The target is a DUF1850 domain-containing protein from Desmospora.

Target sequence: MVLLLGCAWLLWPLHMLQVRDVETEEVYFRVPVEESQTVRLSWIHSIERTPWVEEYTVREKQFWLREVRVKSFGAGVDVEAAEVVNRDGWVIMRGMDRSDPALIFRYSTKAEYRLEVEGHLFNLKQRVAHHRPLQVRIETYPRFWLLIQDGGEPDENTPSTNG

Starting minibinder: SIEEELEELDRKVDEIIRMYKEGRLTAEELRALMEEIREAYMKLRREHPFGYYDEQRQIFKAYDLLEYYLDLLKEKERKQ

Structure prediction before any mutation:
């Protein structure tokens, strides 16, 4: 009984959010992530030159878009989008009903990209060079994988999958 | 229509990417084409501040790639 429960626990899936360079396949960050956790990506939009904020909920290894915040432009508010609130110069959009298996963006120090998981900010500027193409993806490992990573962080130089 | 304008803008960006990969653009030519894209995008964004989120985001991602290409062209031309 106890041995079977121990083995089952060691094989229990562990989900890791990974920030990977699409061209070199280097993993810059790898952190555990759970269902319903919030992931926020924000930056200065290169065309609009104003802040954009995207907030996601993790579900079934997907990034489900919960909310988009952008600055208001022009004369008034178009209320024909899904659910839209205009507040303090922000346009807040909800109900887009979409998900992505990965968040893909080109890192730019000028765009001030910020990635947060449950409020914890990744220090992208320290690890990622300007213009590197990034992919944020959730990978699954058996829990015993943590035992193999003894002595530190998960193996940041070993790709989990290449496909 | 807005759908037609978004499709045309997307095709324009794809054409610019193709021209860059074929080595047919100077930095100044790319900059001028990117300004055309920016002006068209901002016009659409003001006329339709909501909706078409996927299409607008896709255009932004492609424009961000063009900014990278522009930096590369500027560097190459400075070394000549």
């Amino acid at each position: 009984m106890v041995l079977l429960l121990g083995c089952a626990w060691l094989l229990w899936p562990l989900h890791m959010l990974q920030v990977r360079d699409v061209e070199t396949e280097e993993v810059y960050f790898r952190v555990p992530v759970e269902e319903s956790q919030t992931v926020r990506l924000s930056w200065i939009h290169s065309i609009e030159r104003t802040p954009w904020v995207e907030e996601y909920t993790v579900r079934e290894k997907q990034f489900w878009l919960r909310e988009v915040r952008v600055k208001s432009f022009g004369a008034g508010v178009d209320v024909e989008a899904a659910e839209v609130v205009n507040r303090d110069g922000w346009v807040i959009m909800r109900g887009m009903d979409r998900s992505d298996p990965a968040l893909i963006f080109r890192y730019s120090t000028k765009a001030e990209y910020r990635l947060e998981v449950e409020g914890h900010l990744f220090n992208l500027k320290q690890r990622v060079a300007h213009h590197r193409p990034l992919q944020v993806r959730i990978e699954t490992y058996p829990r015993f994988w943590l035992l193999i990573q003894d002595g530190g962080e998960p193996d940041e130089n070993t790709p989990s999958t290449n496909g | 229509s807005i759908e037609e304008e978004l499709e045309e803008l997307d095709r324009k960006v794809d054409e610019i990417i193709r021209m860059y990969k074929e080595g047919r653009l100077t930095a100044e030519e790319l900059r001028a084409l990117m300004e055309e894209i920016r002006e068209a995008y901002m016009k659409l964004r003001r006329e339709h501040p909501f909706g078409y989120y996927d299409e607008q985001r896709q255009i932004f991602k492609a424009y961000d790639l063009l900014e990278y290409y522009l930096d590369l062209l500027k560097e190459k031309e400075r070394k000549q």

Every structure and binding effect described here comes from computer prediction, not from a laboratory test.

## R45E

The binder's R45, on helix 2, forms a salt bridge with the target's E48. How does binding shift with R45E?

It is predicted to shift downward, and the mutant has no reliable docked structure. Reversing the charge probably turns attraction to E48 into repulsion.

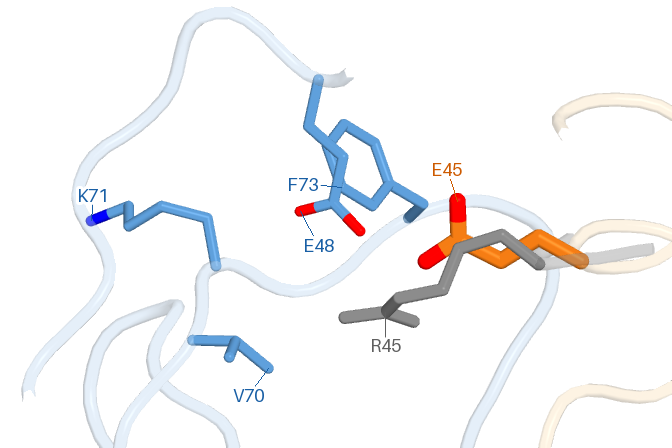
R45E overlaid on the earlier pose near target E48, K71 and F73, with the old side chain gray, the new one orange and target residues blue. Here and below, any dashes link polar atoms that lie close in one sampled model; the description keeps to bonds found in a majority of the models.

## Y41I

Also on helix 2, Y41 rests against target H45, I47 and E48 and hydrogen-bonds to E48. Is Y41I expected to enhance or reduce affinity?

It is expected to reduce it, and the binder's placement becomes uncertain. Isoleucine lacks both the broad ring and the hydroxyl, which may each matter here.

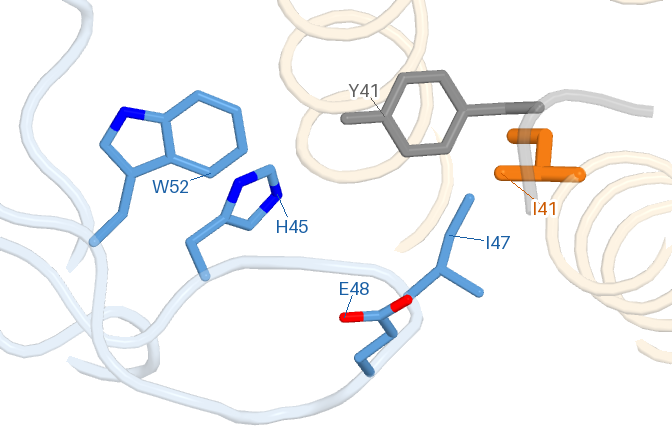
Y41I beside target H45, I47 and E48.

## E67Y

On the binder's helix 3, E67 only grazes target S46. Before we order E67Y, does it hurt binding?

Yes, predicted binding suffers, and no convincing complex emerges. So faint an original contact does not explain the loss.

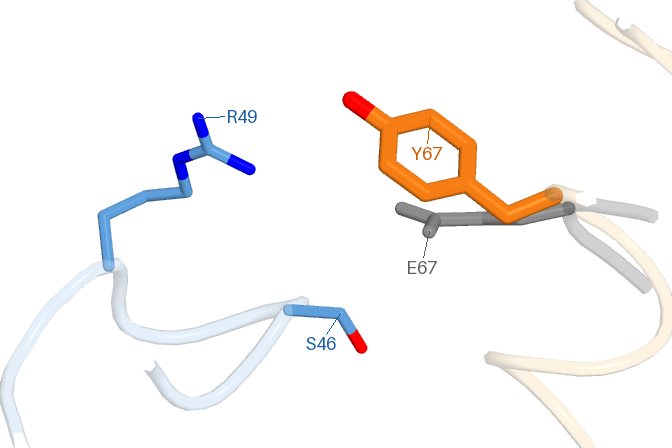
E67Y with target S46 and R49.

## R38N and E67G

R38, on helix 2, leans on target I47 and hydrogen-bonds to its backbone, despite the like-charged target R49 nearby. E67 skims target S46. Which way does binding move with R38N plus E67G?

Downward, in the prediction, with no dependable binding geometry. Asparagine may be too short to reach I47, and glycine may loosen helix 3, but their effects cannot be separated.

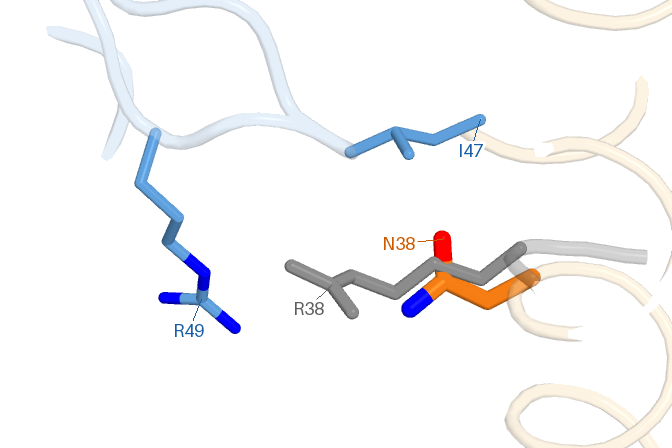
R38N near target I47 and R49.

## R38M and F50E

While the binder's R38 holds target I47, its loop residue F50 lies against target D78, V91 and M93. Should R38M with F50E raise or lower affinity?

The pair is expected to lower it, and the docking is unresolved. Methionine cannot supply arginine's hydrogen bond, and glutamate brings negative charge to a mostly greasy patch beside D78. Either could be responsible.

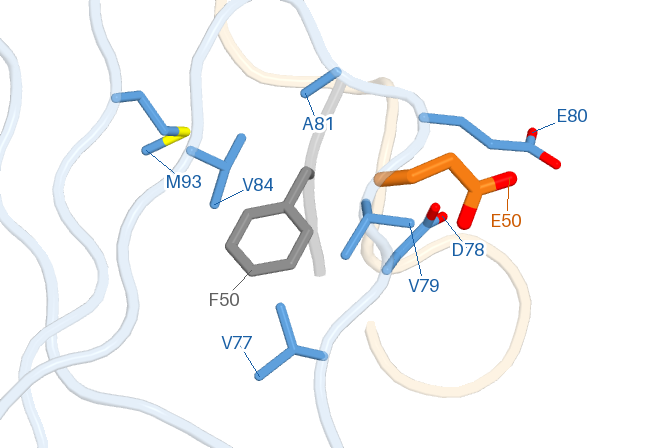
F50E overlaid on the earlier pose near target D78, V84 and M93.

## R57S and Y63A

On helix 3, R57 forms a salt bridge with target E54 near the like-charged target R98, and Y63 covers target S46 and I47. Does combining R57S and Y63A harm binding?

Yes, modelled binding weakens, without a trustworthy structure. Both side chains shrink, so the lost charge pair, the lost packing or both may be the cause.

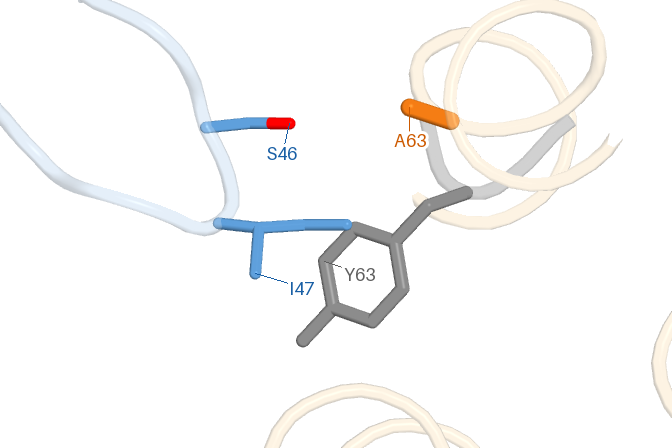
Y63A overlaid on the earlier pose beside target S46 and I47.

## Y41R

The binder's Y41 contacts target H45, I47 and E48. How does binding respond to Y41R?

It is predicted to fall, and the mutant cannot be placed with confidence. Arginine could in principle pair with E48, yet it loses as isoleucine did, suggesting that tyrosine's shape matters. The starting design remains the running best.

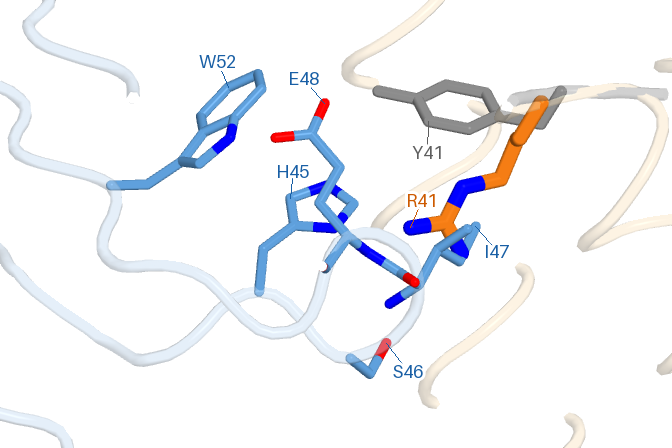
Y41R overlaid on the earlier pose near target H45, I47 and E48.

## Y68K

Y68, on helix 3, sits against target R106 and H131. Is Y68K expected to be affinity-enhancing or affinity-reducing?

It is expected to be enhancing, and this mutant becomes the running best. Lysine keeps both contacts, while the binder's R38 gains packing with target R49 and its F50 with target V79. A flexible chain may let the binder settle more closely, though the contacts leave unexplained why a positive charge works next to R106.

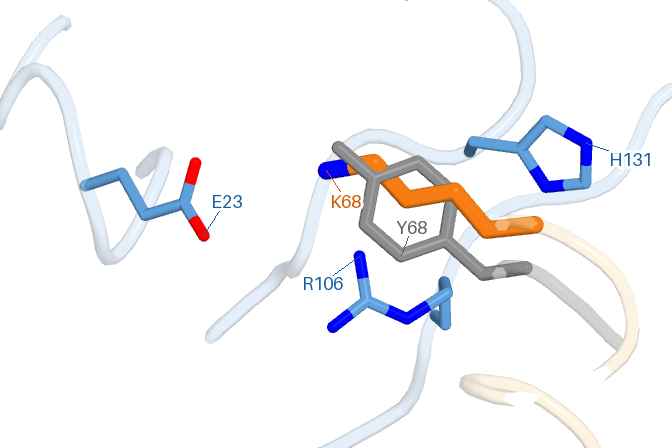
Y68K with target E23, R106 and H131.

## M19A and K68Y

M19, on helix 1, has no lasting contact with the target, and K68 touches target R106 and H131. Would M19A together with K68Y hurt binding?

Yes, computed binding declines and the complex becomes uncertain. Undoing the previous gain could be enough to explain this, so we learn little about M19A. Lysine stays at position 68.

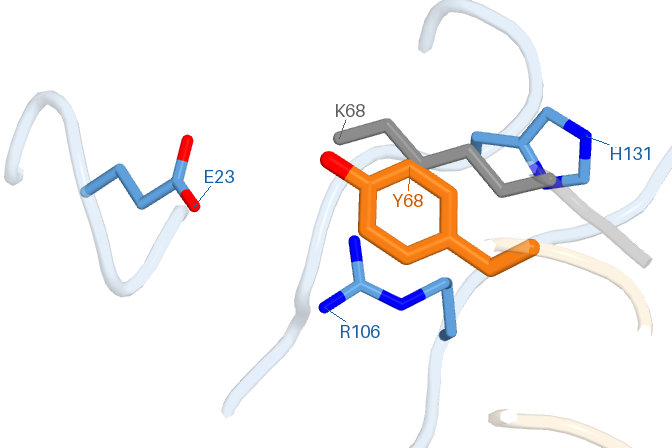
K68Y with target E23, R106 and H131.

## F50Y and F60E

In the running best, the loop's F50 touches target V79 and M93, and F60 on helix 3 lies against target W43 and H45. How does binding shift with F50Y and F60E?

It is predicted to shift sharply upward, and both substitutions join Y68K in the running best. Y50 now rests on target V84. E60 retains the packing on W43 and H45 and adds hydrogen bonds to W43 and the backbone of target S46.

Elsewhere, the binder's Y41 gains a hydrogen bond to target H45, and its R45 gains one to the backbone of target K71. The binder's Y53 trades packing on target R98 for target E54. Glutamate plausibly satisfies polar groups that phenylalanine could only cover, but neither substitution appears alone, so the credit belongs to the pair.

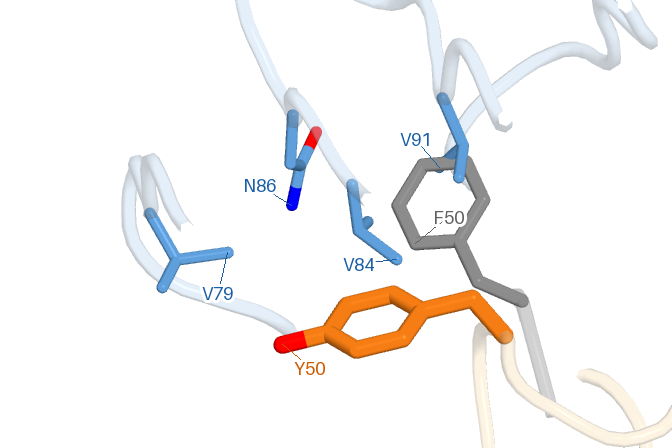
F50Y near target V79, V84 and V91, with the old binder overlaid on the new pose.

## K61Y

K61, on helix 3, hydrogen-bonds to the backbone of target I104. Should K61Y strengthen or weaken affinity?

It is expected to weaken it greatly. Tyrosine packs against target I104 and F105 but gives up the hydrogen bond. The recently gained bonds from the binder's Y41 and R45 also vanish, as does its Q56 contact with target W52. The ring may nudge the whole binder out of position.

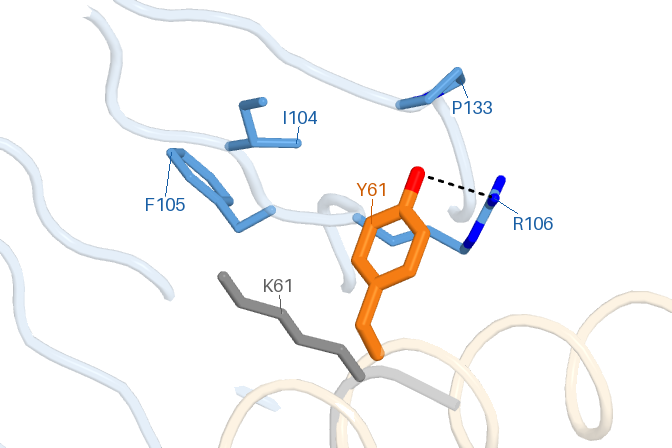
K61Y near target I104, F105 and R106.

## K61Y and D64E

One helical turn from K61 and its bond to target I104, the binder's D64 hydrogen-bonds to target S46. Does pairing K61Y with D64E damage binding?

Yes, predicted binding suffers badly. Y61 contacts target I104, F105 and R106, while E64 touches target S46 and R106 and hydrogen-bonds to target Y113. Both original bonds are gone, along with one from the binder's R57 to Y113. K61Y already loses heavily alone, and D64E does not rescue it.

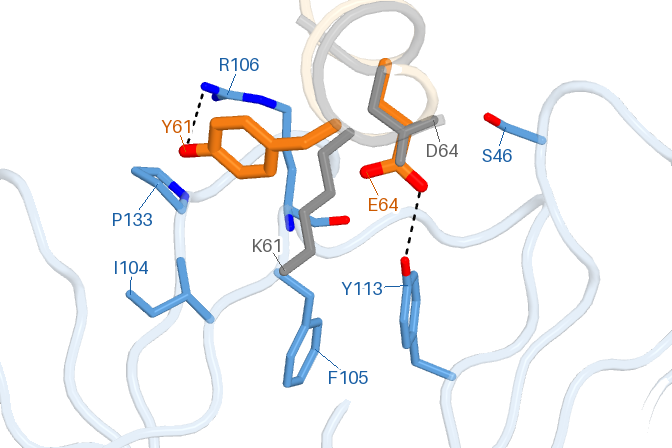
D64E and K61Y near target S46, I104, R106 and Y113.

## Y53D

Y53, early in helix 3, nestles against target W52, E54 and V68 and hydrogen-bonds to E54. What happens to binding with Y53D?

It drops steeply in the prediction, leaving no credible docked arrangement. Aspartate removes the ring and likely repels E54.

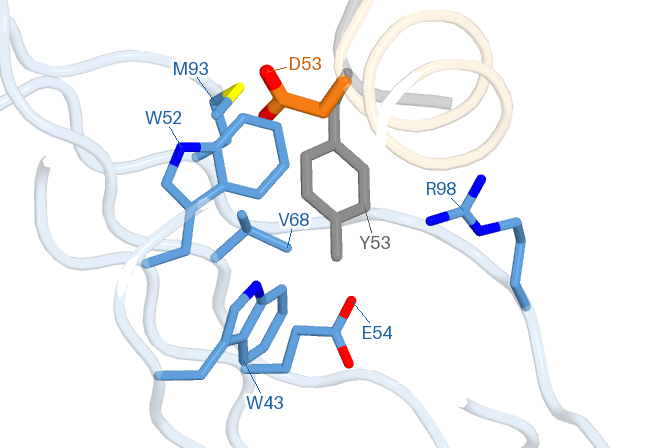
Y53D overlaid on the earlier pose near target W52, E54 and V68.

## E67S

The binder's E67 just brushes target S46 and H131. Is E67S expected to improve or reduce affinity?

It is expected to reduce it substantially. Serine still grazes H131, but the binder's distant Y53 loses its hydrogen bond and packing with target E54. Every mutant replacing E67 has lost ground, hinting at an indirect role that its own contacts do not reveal.

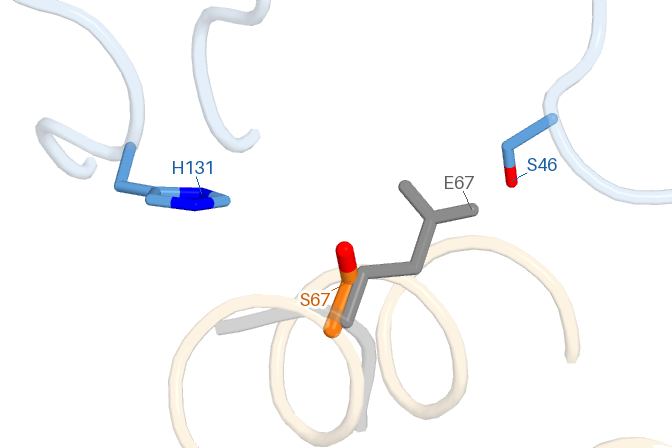
E67S with target S46 and H131.

## M42I and D71Y

M42, on helix 2, fits against target I47, E48 and F73, and D71, on helix 3, hydrogen-bonds to target H131. Do M42I and D71Y together hurt binding?

Yes, modelled binding is far weaker, and the binder finds no well-defined position. Branched isoleucine may fit less well than flexible methionine, or tyrosine may disrupt the bond to H131. This mutant cannot tell us which.

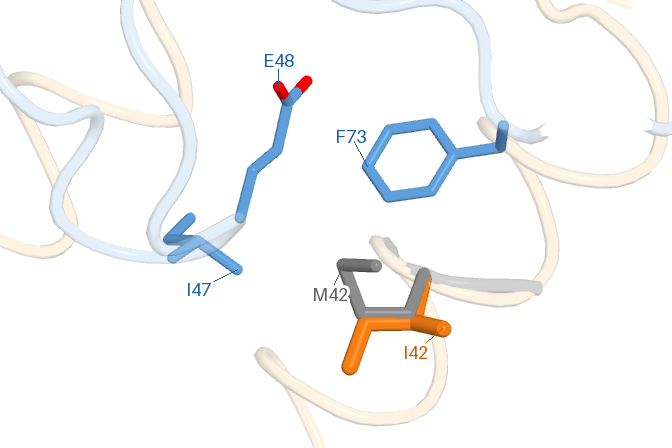
M42I overlaid on the earlier pose near target I47, E48 and F73.

## D64E

The binder's D64 hydrogen-bonds to target S46. Does binding shift with D64E alone?

It is predicted to shift far downward. The longer side chain bonds to target Y113 instead, while the binder's R57 loses its bond to Y113 and its K61 loses the one to target I104. With charge unchanged, one extra methylene seems enough to upset this network.

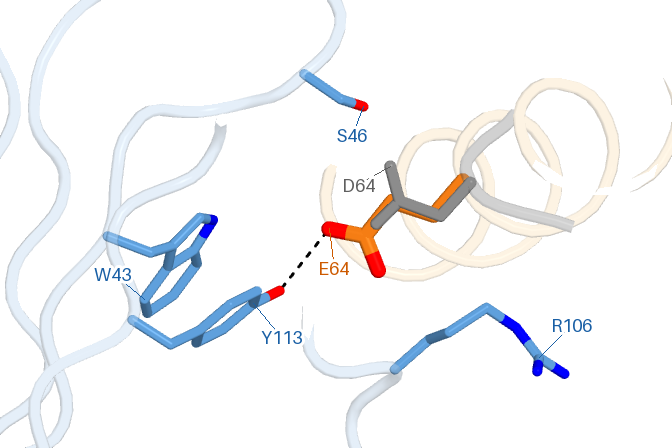
D64E near target S46, R106 and Y113.

## R46I and K68N

R46, on helix 2, makes only glancing contact with target F73, and K68 lies against target R106 and H131. Are R46I and K68N together expected to enhance or reduce affinity?

They are expected to reduce it. I46 packs against F73, and N68 hydrogen-bonds to H131 but leaves R106. The binder's D71 loses its own bond to H131, so asparagine may merely displace an existing partner, though either substitution could account for the decline.

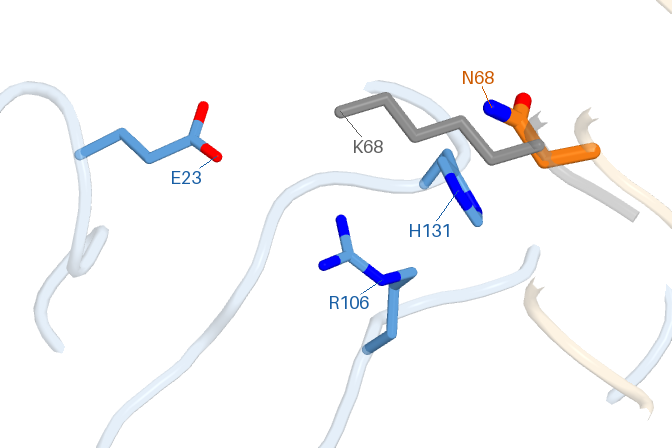
K68N with target E23, R106 and H131.

## R57V

In the running best, R57 stretches across target W43 and W52 and hydrogen-bonds to target Y113. Before ordering R57V, should we expect it to hurt?

Yes, predicted binding suffers heavily. Valine keeps only the W52 contact, and the binder's Y41 loses its bond to target H45. Together with the earlier serine mutant, this suggests the site needs arginine's reach and polar tip.

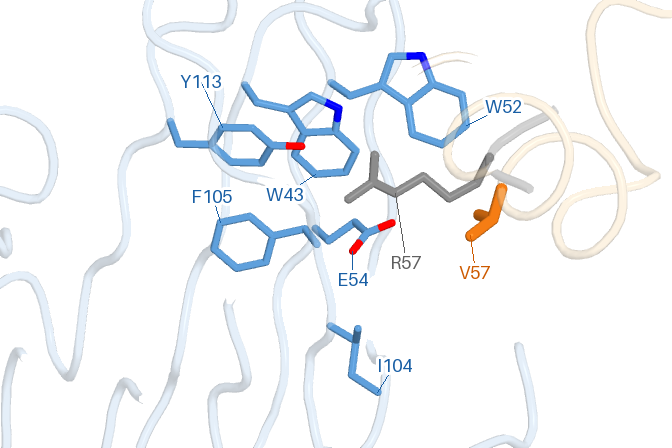
R57V near target W43, W52 and Y113.

## What this target wants

The best design overall carries F50Y, F60E and Y68K. Its interface is modelled with confidence, and its predicted binding is far better than the starting design's.

Final sequence: SIEEELEELDRKVDEIIRMYKEGRLTAEELRALMEEIREAYMKLRREHPYGYYDEQRQIEKAYDLLEKYLDLLKEKERKQ

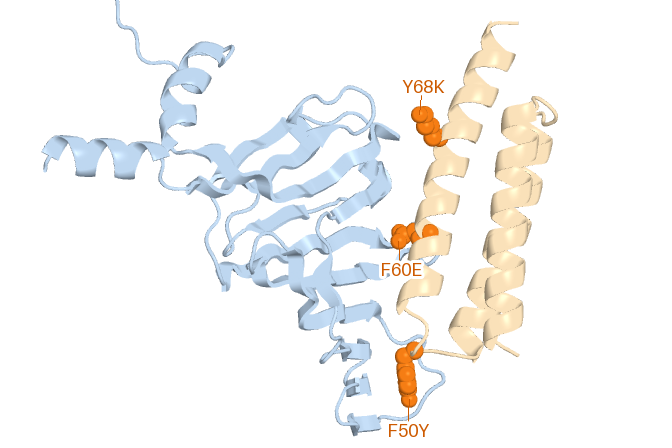
The final complex, with the target pale blue, the binder pale orange and side chains that differ from the start as orange spheres.

On the binder's helix 2, the predictions favor tyrosine at 41 against target H45, I47 and E48, and arginine at 45 opposite target E48. R38 and M42 complete the grip on target I47, though they were only changed alongside other residues.

On helix 3, they favor an aromatic ring at 53 and a long arginine at 57 around target W52. Precise polar contacts follow: lysine at 61 reaching the target's I104 backbone, and a short aspartate at 64 for target S46. Glutamate at 60, bonding to target W43 and S46, is favored jointly with tyrosine at loop position 50. Near target H131, lysine is preferred to tyrosine at 68, and the lightly touching E67 is best retained.

The predictions argue against placing acids at binder positions 45 and 53, where they face target glutamates, shortening the side chain at 57, or trading established hydrogen bonds for extra bulk.